# Binder changes against an Oscillatoria acuminata outer membrane lipoprotein

The target is the outer membrane protein/peptidoglycan-associated (lipo)protein from Oscillatoria acuminata.

Target sequence: MGVTRPSQPVTPSEVGGDKAQGKSEFNPRKNPVAQIYFPTNDSKLDSQDIGILFLLANALEGAEFVSLNFYGYADKREAVDYNLQLTDLRTASVSSRLLTLLDKQNVNDYEALDVPLSEIERPQNGTTAEELKPFRRVDIEIQQLKSHIPQVK

Starting binder, the first baseline: MLIEEILEKFEKMDEEELEELQKEYEKIQEKQRNGQELSRNEIQISILMQIFYLILMQQNSEGEKSGGKRRRKRKKRRRRR

A model of the two together, with the target as the first chain:
């Protein structure tokens, strides 16, 4: 059992791992709030992607501060260097669009961190573009959210 | 949807309704792990649940400041590129 471990984003799904207590807990730890998928060799956003970002920006309206991380992934079919550039473009496409939407939604202060990760996620089972689609994406994580908590509506 | 509307929606739910929503969210997370596309309604649920949990965590965090003094870098920035 070598040092090779699955190269998945570390935290997104583990509400499910120890959820014996999950029924009474609301702890969304490091799970992506949204995922944007891409065609092979593509970093452009389509209308569905923009709709997702709009829903997210709408939900964040009025936040005093939001910190966002964008993790970019590619499937295994190209070289690591090529995929690093591709994932850099993917994260930039998503982050620049979302931040523009946040400005329009009166989010007062925000930080963004783009994290291009190339094809690091493993294992990647599959051989066709369709089978490898889950590995061509940007995960959006809300790292921190600060909001004014109203007492009455 | 405003954060205020999110909070109001959850405030009006009883424990049973929250448990059912939590179960739905868990199903959504499973779909995400499997690379399955979410419907628009499922995407909205995912967003609402995460924002709600983060606000709850904010409430707990603001009630205490431990571990010495910490400061946060606060910058408004656009990830341009």
């Amino acid at each position: 059992m070598g040092v090779t471990r699955p190269s998945q984003p570390v935290t997104p799904s583990e509400v499910g791992g120890d959820k014996a207590q999950g029924k009474s807990e609301f702890n969304p730890r490091k799970n992506p709030v949204a995922q944007i998928y891409f065609p092979t060799n593509d970093s452009k956003l389509d209308s569905q992607d923009i709709g997702i970002l709009f829903l997210l920006a709408n939900a964040l309206e009025g936040a005093e501060f939001v910190s966002l991380n964008f993790y970019g992934y590619a499937d295994k079919r190209e070289a690591v260097d090529y995929n690093l550039q591709l994932t850099d473009l993917r994260t930039a496409s998503v982050s620049s669009r979302l931040l523009t939407l946040l400005d329009k939604q009166n989010v007062n202060d925000y930080e963004a961190l783009d994290v291009p990760l190339s094809e690091i996620e493993r294992p990647q089972n599959g051989t066709t573009a369709e089978e490898l689609k889950p590995f061509r994406r940007v995960d959006i994580e809300i790292q921190q959210l600060k909001s004014h908590i109203p007492q009455v509506k | 949807m405003l954060i205020e509307e999110i909070l109001e929606k959850f405030e009006k739910m009883d424990e049973e309704e929250l448990e059912e929503l939590q179960k739905e969210y868990e199903k959504i997370q499973e779909k995400q792990r499997n690379g399955q596309e979410l419907s628009r309604n499922e995407i909205q649920i995912s967003i609402l649940m995460q924002i709600f949990y983060l606000i709850l965590m904010q409430q707990n965090s603001e009630g205490e400041k431990s571990g010495g003094k910490r400061r946060r870098k606060r910058k408004k920035r656009r990830r341009r590129r």

All structures here, and every call on whether a change helped, hurt or left binding alone, were computed, not measured.

Trial 1. The change was E19→V, in the binder's helix 2. Predicted binding of the E19→V variant was on par with that of the baseline, which stayed as it was. Neither E19 nor V19 held a lasting contact with the target. Swapping a charge for a small greasy side chain probably mattered little because position 19 faces away from the interface. Elsewhere, binder Q32 gained a hydrogen bond to the backbone of target P32, and binder Q59 lost its contact with target I149.

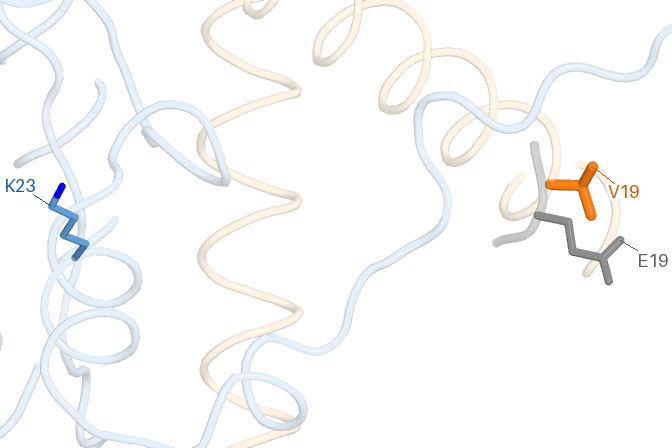
Close-up of E19→V, with the old side chain in gray, the new one in orange and target K23 in blue. Here and below, any dashes link polar atoms that lie close in one sampled model; some don't hold up in repeat predictions, and the text doesn't count them.

Trial 2. The change was E8→L, in helix 1 of the binder. The E8→L form was predicted to grip the target just as tightly, and the baseline was kept. Position 8 made no lasting contact before or after, so the new hydrophobic side chain had no target surface to cover. The bond from binder Q32 to the backbone of target P32 appeared again, and again without a predicted gain.

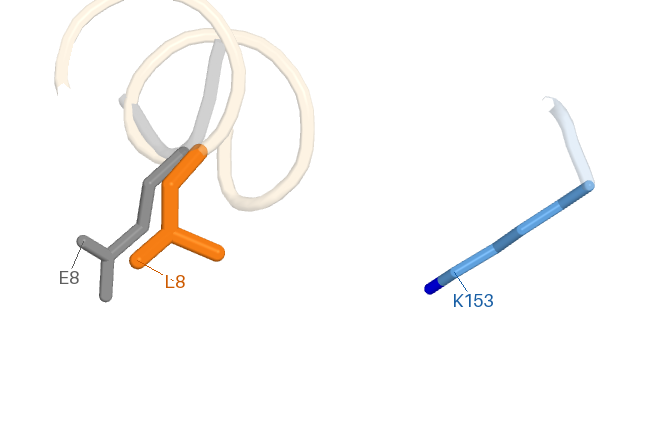
Close-up of E8→L, with target K153 drawn.

Trial 3. Three changes came together: L18→V in helix 2, and R40→I and S46→K in helix 3. With them applied, contact with the target was expected to persist at unchanged strength, so the baseline stayed. Position 18 touched nothing in either form. R40 had only grazed target L55, while I40 settled firmly against it. S46 had a side-chain hydrogen bond to the backbone of target V33; K46 made one to the backbone of P32 instead. That like-for-like exchange may be why little changed overall, though the three effects can't be separated.

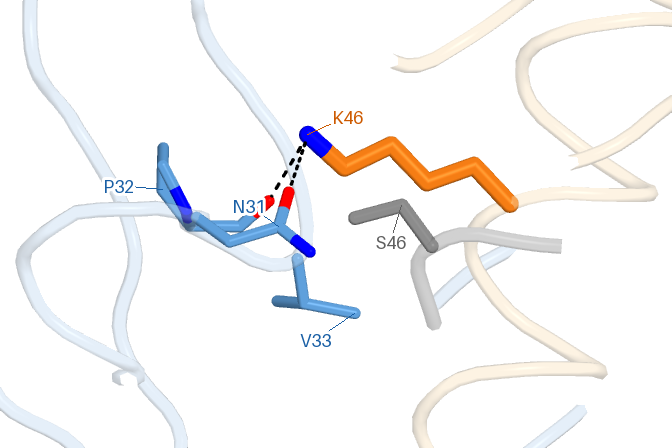
Close-up of S46→K, with target N31, P32 and V33 drawn.

Trial 4. Three changes fell in the C-terminal loop: K73→R, R77→S and R81→Y. For this mutant, target binding was predicted to be preserved, and the baseline was not replaced. K73 had only brushed target E111, whereas R73 lay against D103 and formed a salt bridge with it. R77 gave up slight touches on target L99 and A112 when it became serine, and position 81 was free of the target throughout. In a tail this rich in positive charge, one more charge pair may add little.

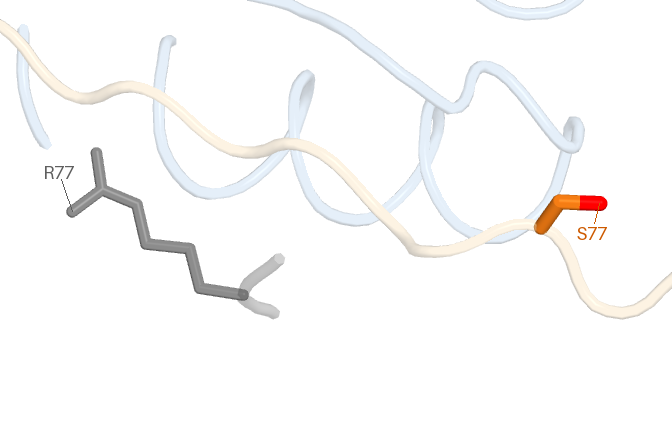
Close-up of R77→S, with the old binder laid onto the new pose; no target residue is close enough to be drawn.

Trial 5. The change was Q50→T, in the middle of helix 3. The Q50→T variant was predicted to bind more strongly than the baseline, and it became the new baseline. Q50 had contacted target N31 and V33, with side-chain hydrogen bonds to the backbone of N31 and P32. T50 lost those bonds and sat against F26 and V33. Threonine is shorter and carries a methyl group, which probably suits this greasy patch better. The binder also shifted, bringing L54 onto target F26 and E37 onto target Y37.

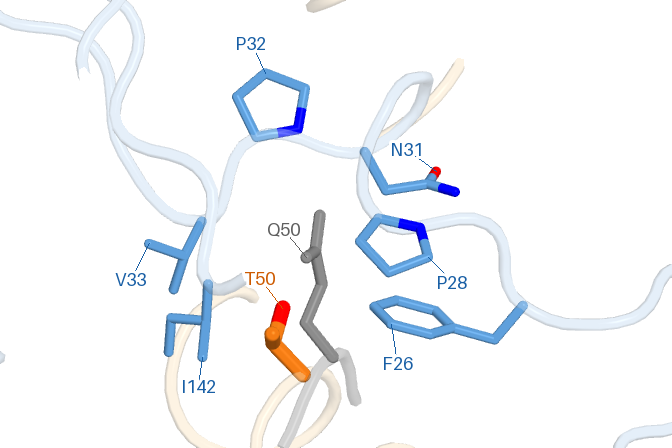
Close-up of Q50→T, with target F26, P28, N31, P32, V33 and I142 drawn.

Trial 6. The changes were M1→F at the N-terminus, E26→S in helix 2 and R70→K in the C-terminal loop. This form was predicted to grip the target less tightly, so the baseline stayed. M1 had paired backbone to backbone with target N58; F1 only skimmed E61. E26 and R70 lost the faint touches they had. Binder L54 and M57 gained contact with target P28, but I3 came away from S147 and Q29 from N31. With losses scattered like this, the contacts don't show which change did the harm.

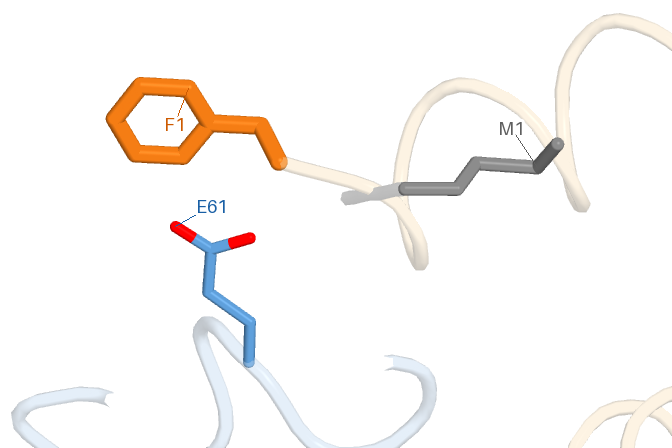
Close-up of M1→F, with the old binder laid onto the new pose and target E61 drawn.

Trial 7. The changes were E11→D in helix 1, Y53→F in helix 3 and R74→K in the C-terminal loop. With all three applied, contact with the target was expected to weaken, and the baseline was kept. Y53 had rested on target F26, but F53 did not. R74 had a salt bridge to target D103, and K74 had none. D11 lost a slight touch on target M1. The tail also lost backbone pairings with A112 and D114. Phenylalanine is still aromatic and lysine still positive, so the losses may owe more to the shifted pose than to the new chemistry.

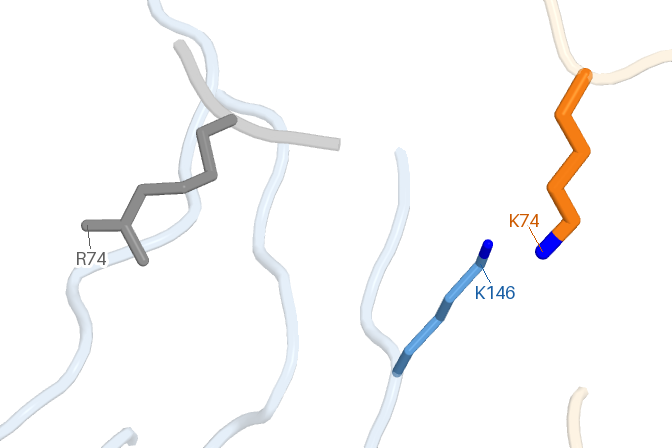
Close-up of R74→K, with the old binder laid onto the new pose and target K146 drawn.

Trial 8. The change was L7→Y, in helix 1. For this mutant, target binding was predicted to be preserved, and the baseline stayed. L7 had leaned on target P150, while Y7 leaned on its neighbor I149. Both side chains can cover a hydrophobic surface, which may explain the even trade. Binder I3 gained a backbone pairing with target E61, while E4 left P150, Q29 left N31 and E37 left Y37.

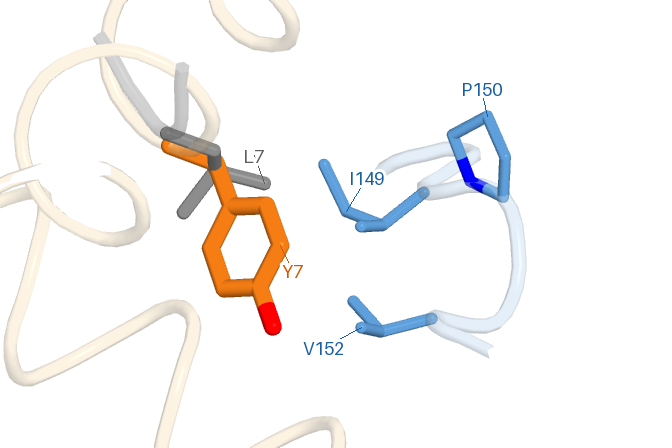
Close-up of L7→Y, with target I149, P150 and V152 drawn.

Trial 9. The change was Q58→Y, near the end of helix 3. The Q58→Y variant was predicted to bind more weakly than the baseline, which was retained. Q58 had lain along target K146 and made a side-chain hydrogen bond to the backbone of S147. Y58 kept the first contact and lost the second. The bulkier aromatic ring probably can't replace the amide here. New contacts from binder L54 and M57 to target P28 did not make up for it.

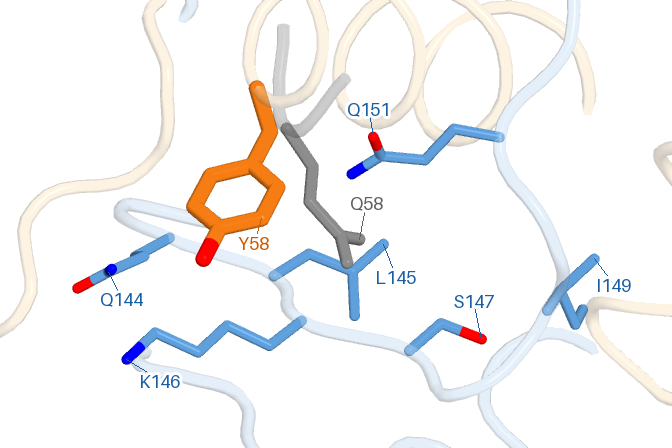
Close-up of Q58→Y, with target Q144, L145, K146, S147, I149 and Q151 drawn.

Trial 10. The change was S46→N, in helix 3. The S46→N form was predicted to grip the target far more tightly, and it became the new baseline. S46 had made one side-chain hydrogen bond, to the backbone of target V33. N46 kept that bond and added others to the backbone of P32 and to N31 itself. An amide can both donate and accept hydrogen bonds, which probably suits this polar stretch. Binder Q32 and T50 also gained hydrogen bonds to target N31, while Q29 moved from N31 to F26.

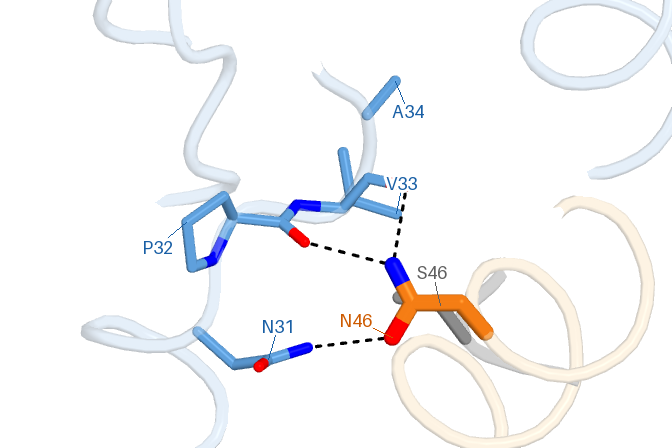
Close-up of S46→N, with target N31, P32, V33 and A34 drawn.

Trial 11. The changes were L2→K in the N-terminal loop, L7→Y in helix 1 and Y25→F in helix 2. With them applied, contact with the target was expected to strengthen, and this design became the new baseline. K2 stayed against target E61, where L2 had been, and its positive charge may suit that acidic residue. Y7 moved from P150 to I149, as in trial 8, and F25 kept Y25's place on target F26. Binder I3 gained contact with L60 and a backbone pairing with E61. L7→Y alone had been neutral on an earlier baseline, but the gain still can't be assigned to any one change.

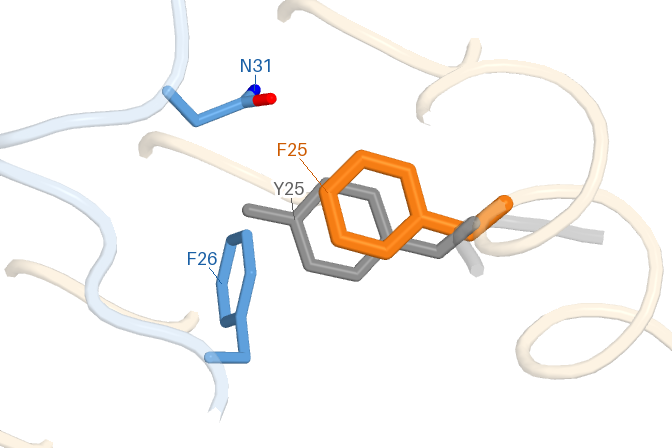
Close-up of Y25→F, with target F26 and N31 drawn.

Trial 12. The change was R77→Q, in the C-terminal loop. For this mutant, target binding was predicted to be preserved, and the baseline stayed. R77 had covered target L99 and formed a salt bridge with D103; Q77 did neither. Other positive residues nearby may make up for the missing charge.

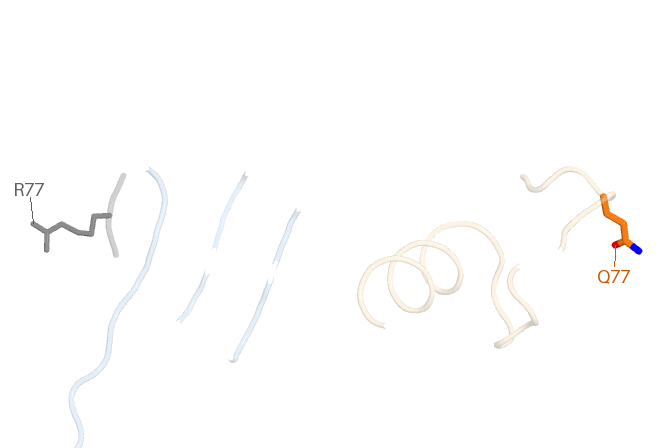
Close-up of R77→Q, with the old binder laid onto the new pose; no target residue is close enough to be drawn.

Trial 13. The change was E4→F, in helix 1. Predicted binding of the E4→F variant was on par with that of the baseline, which was kept. E4 had rested on target I149, and F4 reached both I149 and P150. The extra hydrophobic contact was probably too small to register.

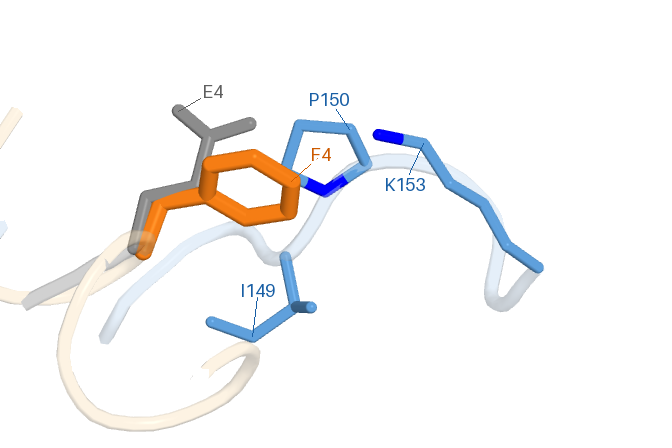
Close-up of E4→F, with target I149, P150 and K153 drawn.

Trial 14. The change was R78→Q, in the C-terminal loop. The R78→Q form was predicted to grip the target just as tightly, so the baseline stayed. R78 had only skimmed target Y110 and A112, and Q78 met nothing. There was probably little contact to lose.

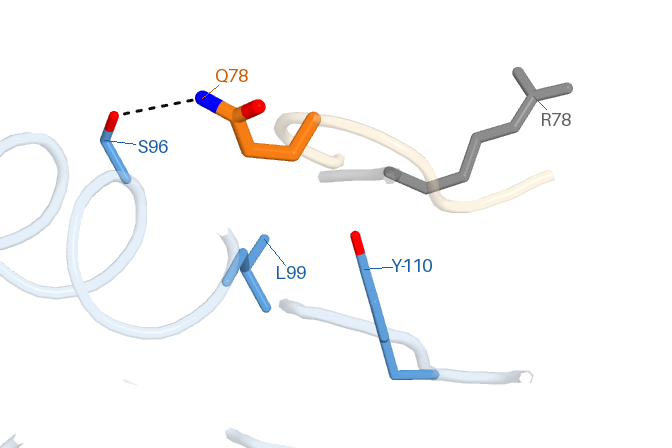
Close-up of R78→Q, with target S96, L99 and Y110 drawn.

Trial 15. The change was R79→K, also in that loop. With it applied, contact with the target was expected to persist unchanged, and the baseline was kept. R79 had covered target L99 and formed a salt bridge with D114, while K79 only grazed L113 and D114. Lysine keeps the positive charge near D114, which may have softened the loss.

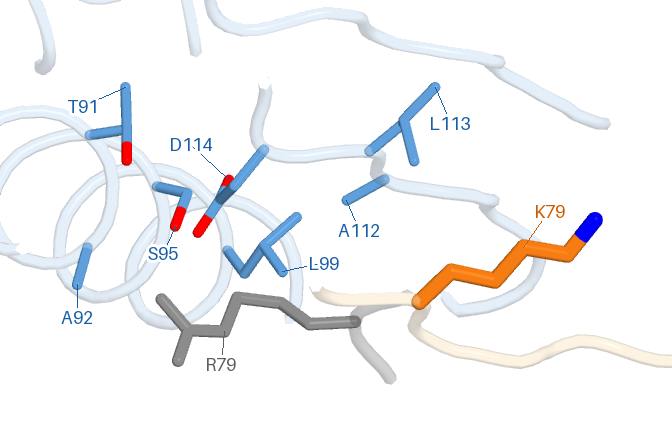
Close-up of R79→K, with target T91, A92, S95, L99, A112, L113 and D114 drawn.

Trial 16. The changes were Q22→E in helix 2, and R72→S and K73→G in the C-terminal loop. For this mutant, target binding was predicted to be preserved, and the baseline stayed. Positions 22 and 72 were clear of the target before and after. K73 had rested on target D109, a contact glycine lacks the side chain to make. Its loss apparently cost little.

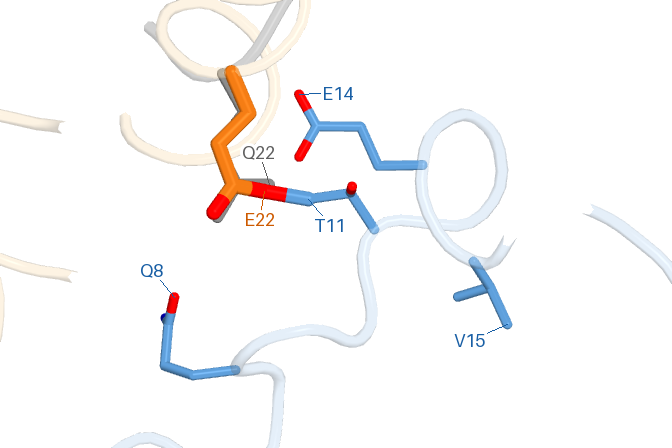
Close-up of Q22→E, with target Q8, T11, E14 and V15 drawn.

Trial 17. The changes were I3→Q in helix 1, and R74→K and R78→Y in the C-terminal loop. Predicted binding of this variant was on par with that of the baseline, which was retained. I3 had nestled among target L60, G62, A63, L145 and I149. Q3 kept L60 and A63, touched S147, and made side-chain hydrogen bonds to the backbone of A59 and E61. Those bonds may have offset the lost greasy contact. K74 swapped a backbone hydrogen bond to D109 for contact with N106 and N108, and Y78 gained a hydrogen bond to D114.

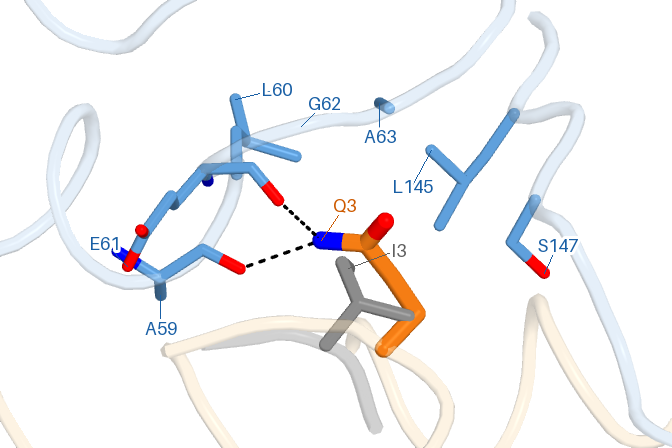
Close-up of I3→Q, with target A59, L60, E61, G62, A63, L145 and S147 drawn.

The overall best was the trial 11 design, which carries L2→K, L7→Y, Y25→F, S46→N and Q50→T. It was predicted to bind far better than the starting binder, through a confidently modelled interface.

Final binder: MKIEEIYEKFEKMDEEELEELQKEFEKIQEKQRNGQELSRNEIQINILMTIFYLILMQQNSEGEKSGGKRRRKRKKRRRRR

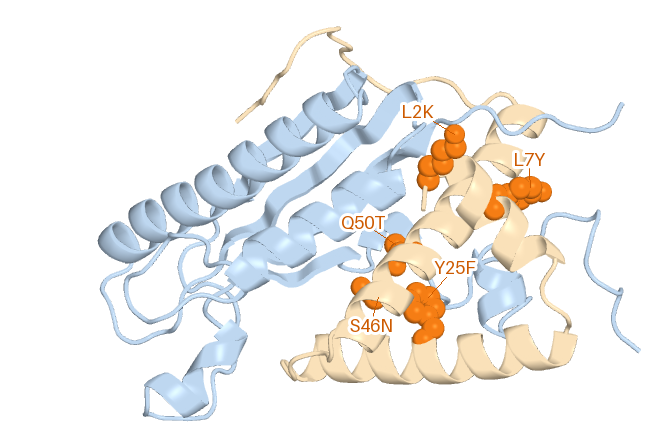
The whole final complex, with the target in pale blue, the binder in pale orange and the side chains that differ from the start as orange spheres.

What this target wants from a binder, as far as the predictions go, is a well-fitted helix 3. Position 46 favors asparagine, which bonds to target N31, P32 and V33; serine and lysine made fewer such bonds. Position 50 favors a small side chain such as threonine over glutamine. Position 58 favors glutamine, and tyrosine is best avoided there. Around them, binder I43, I47, I51 and L54 cover greasy target residues including I52, V33, L55, L56, L60 and L145. They were never changed, so keeping them hydrophobic is advice from the contacts alone. Y53 is also worth keeping, though its one change came in a losing trio.

Helix 1 looks more forgiving. Position 7 took leucine or tyrosine, position 4 glutamate or phenylalanine, and position 3 isoleucine or, within a trio, glutamine. Lysine at 2 and phenylalanine at 25 came with a gain that neither can claim alone.

The positive tail lies near target D103, D109 and D114, yet single changes at 77, 78 and 79 were predicted to be neutral. Losing most of its charge at once was not tested. Positions 8 and 19 don't touch the target, so changes there are unlikely to improve binding.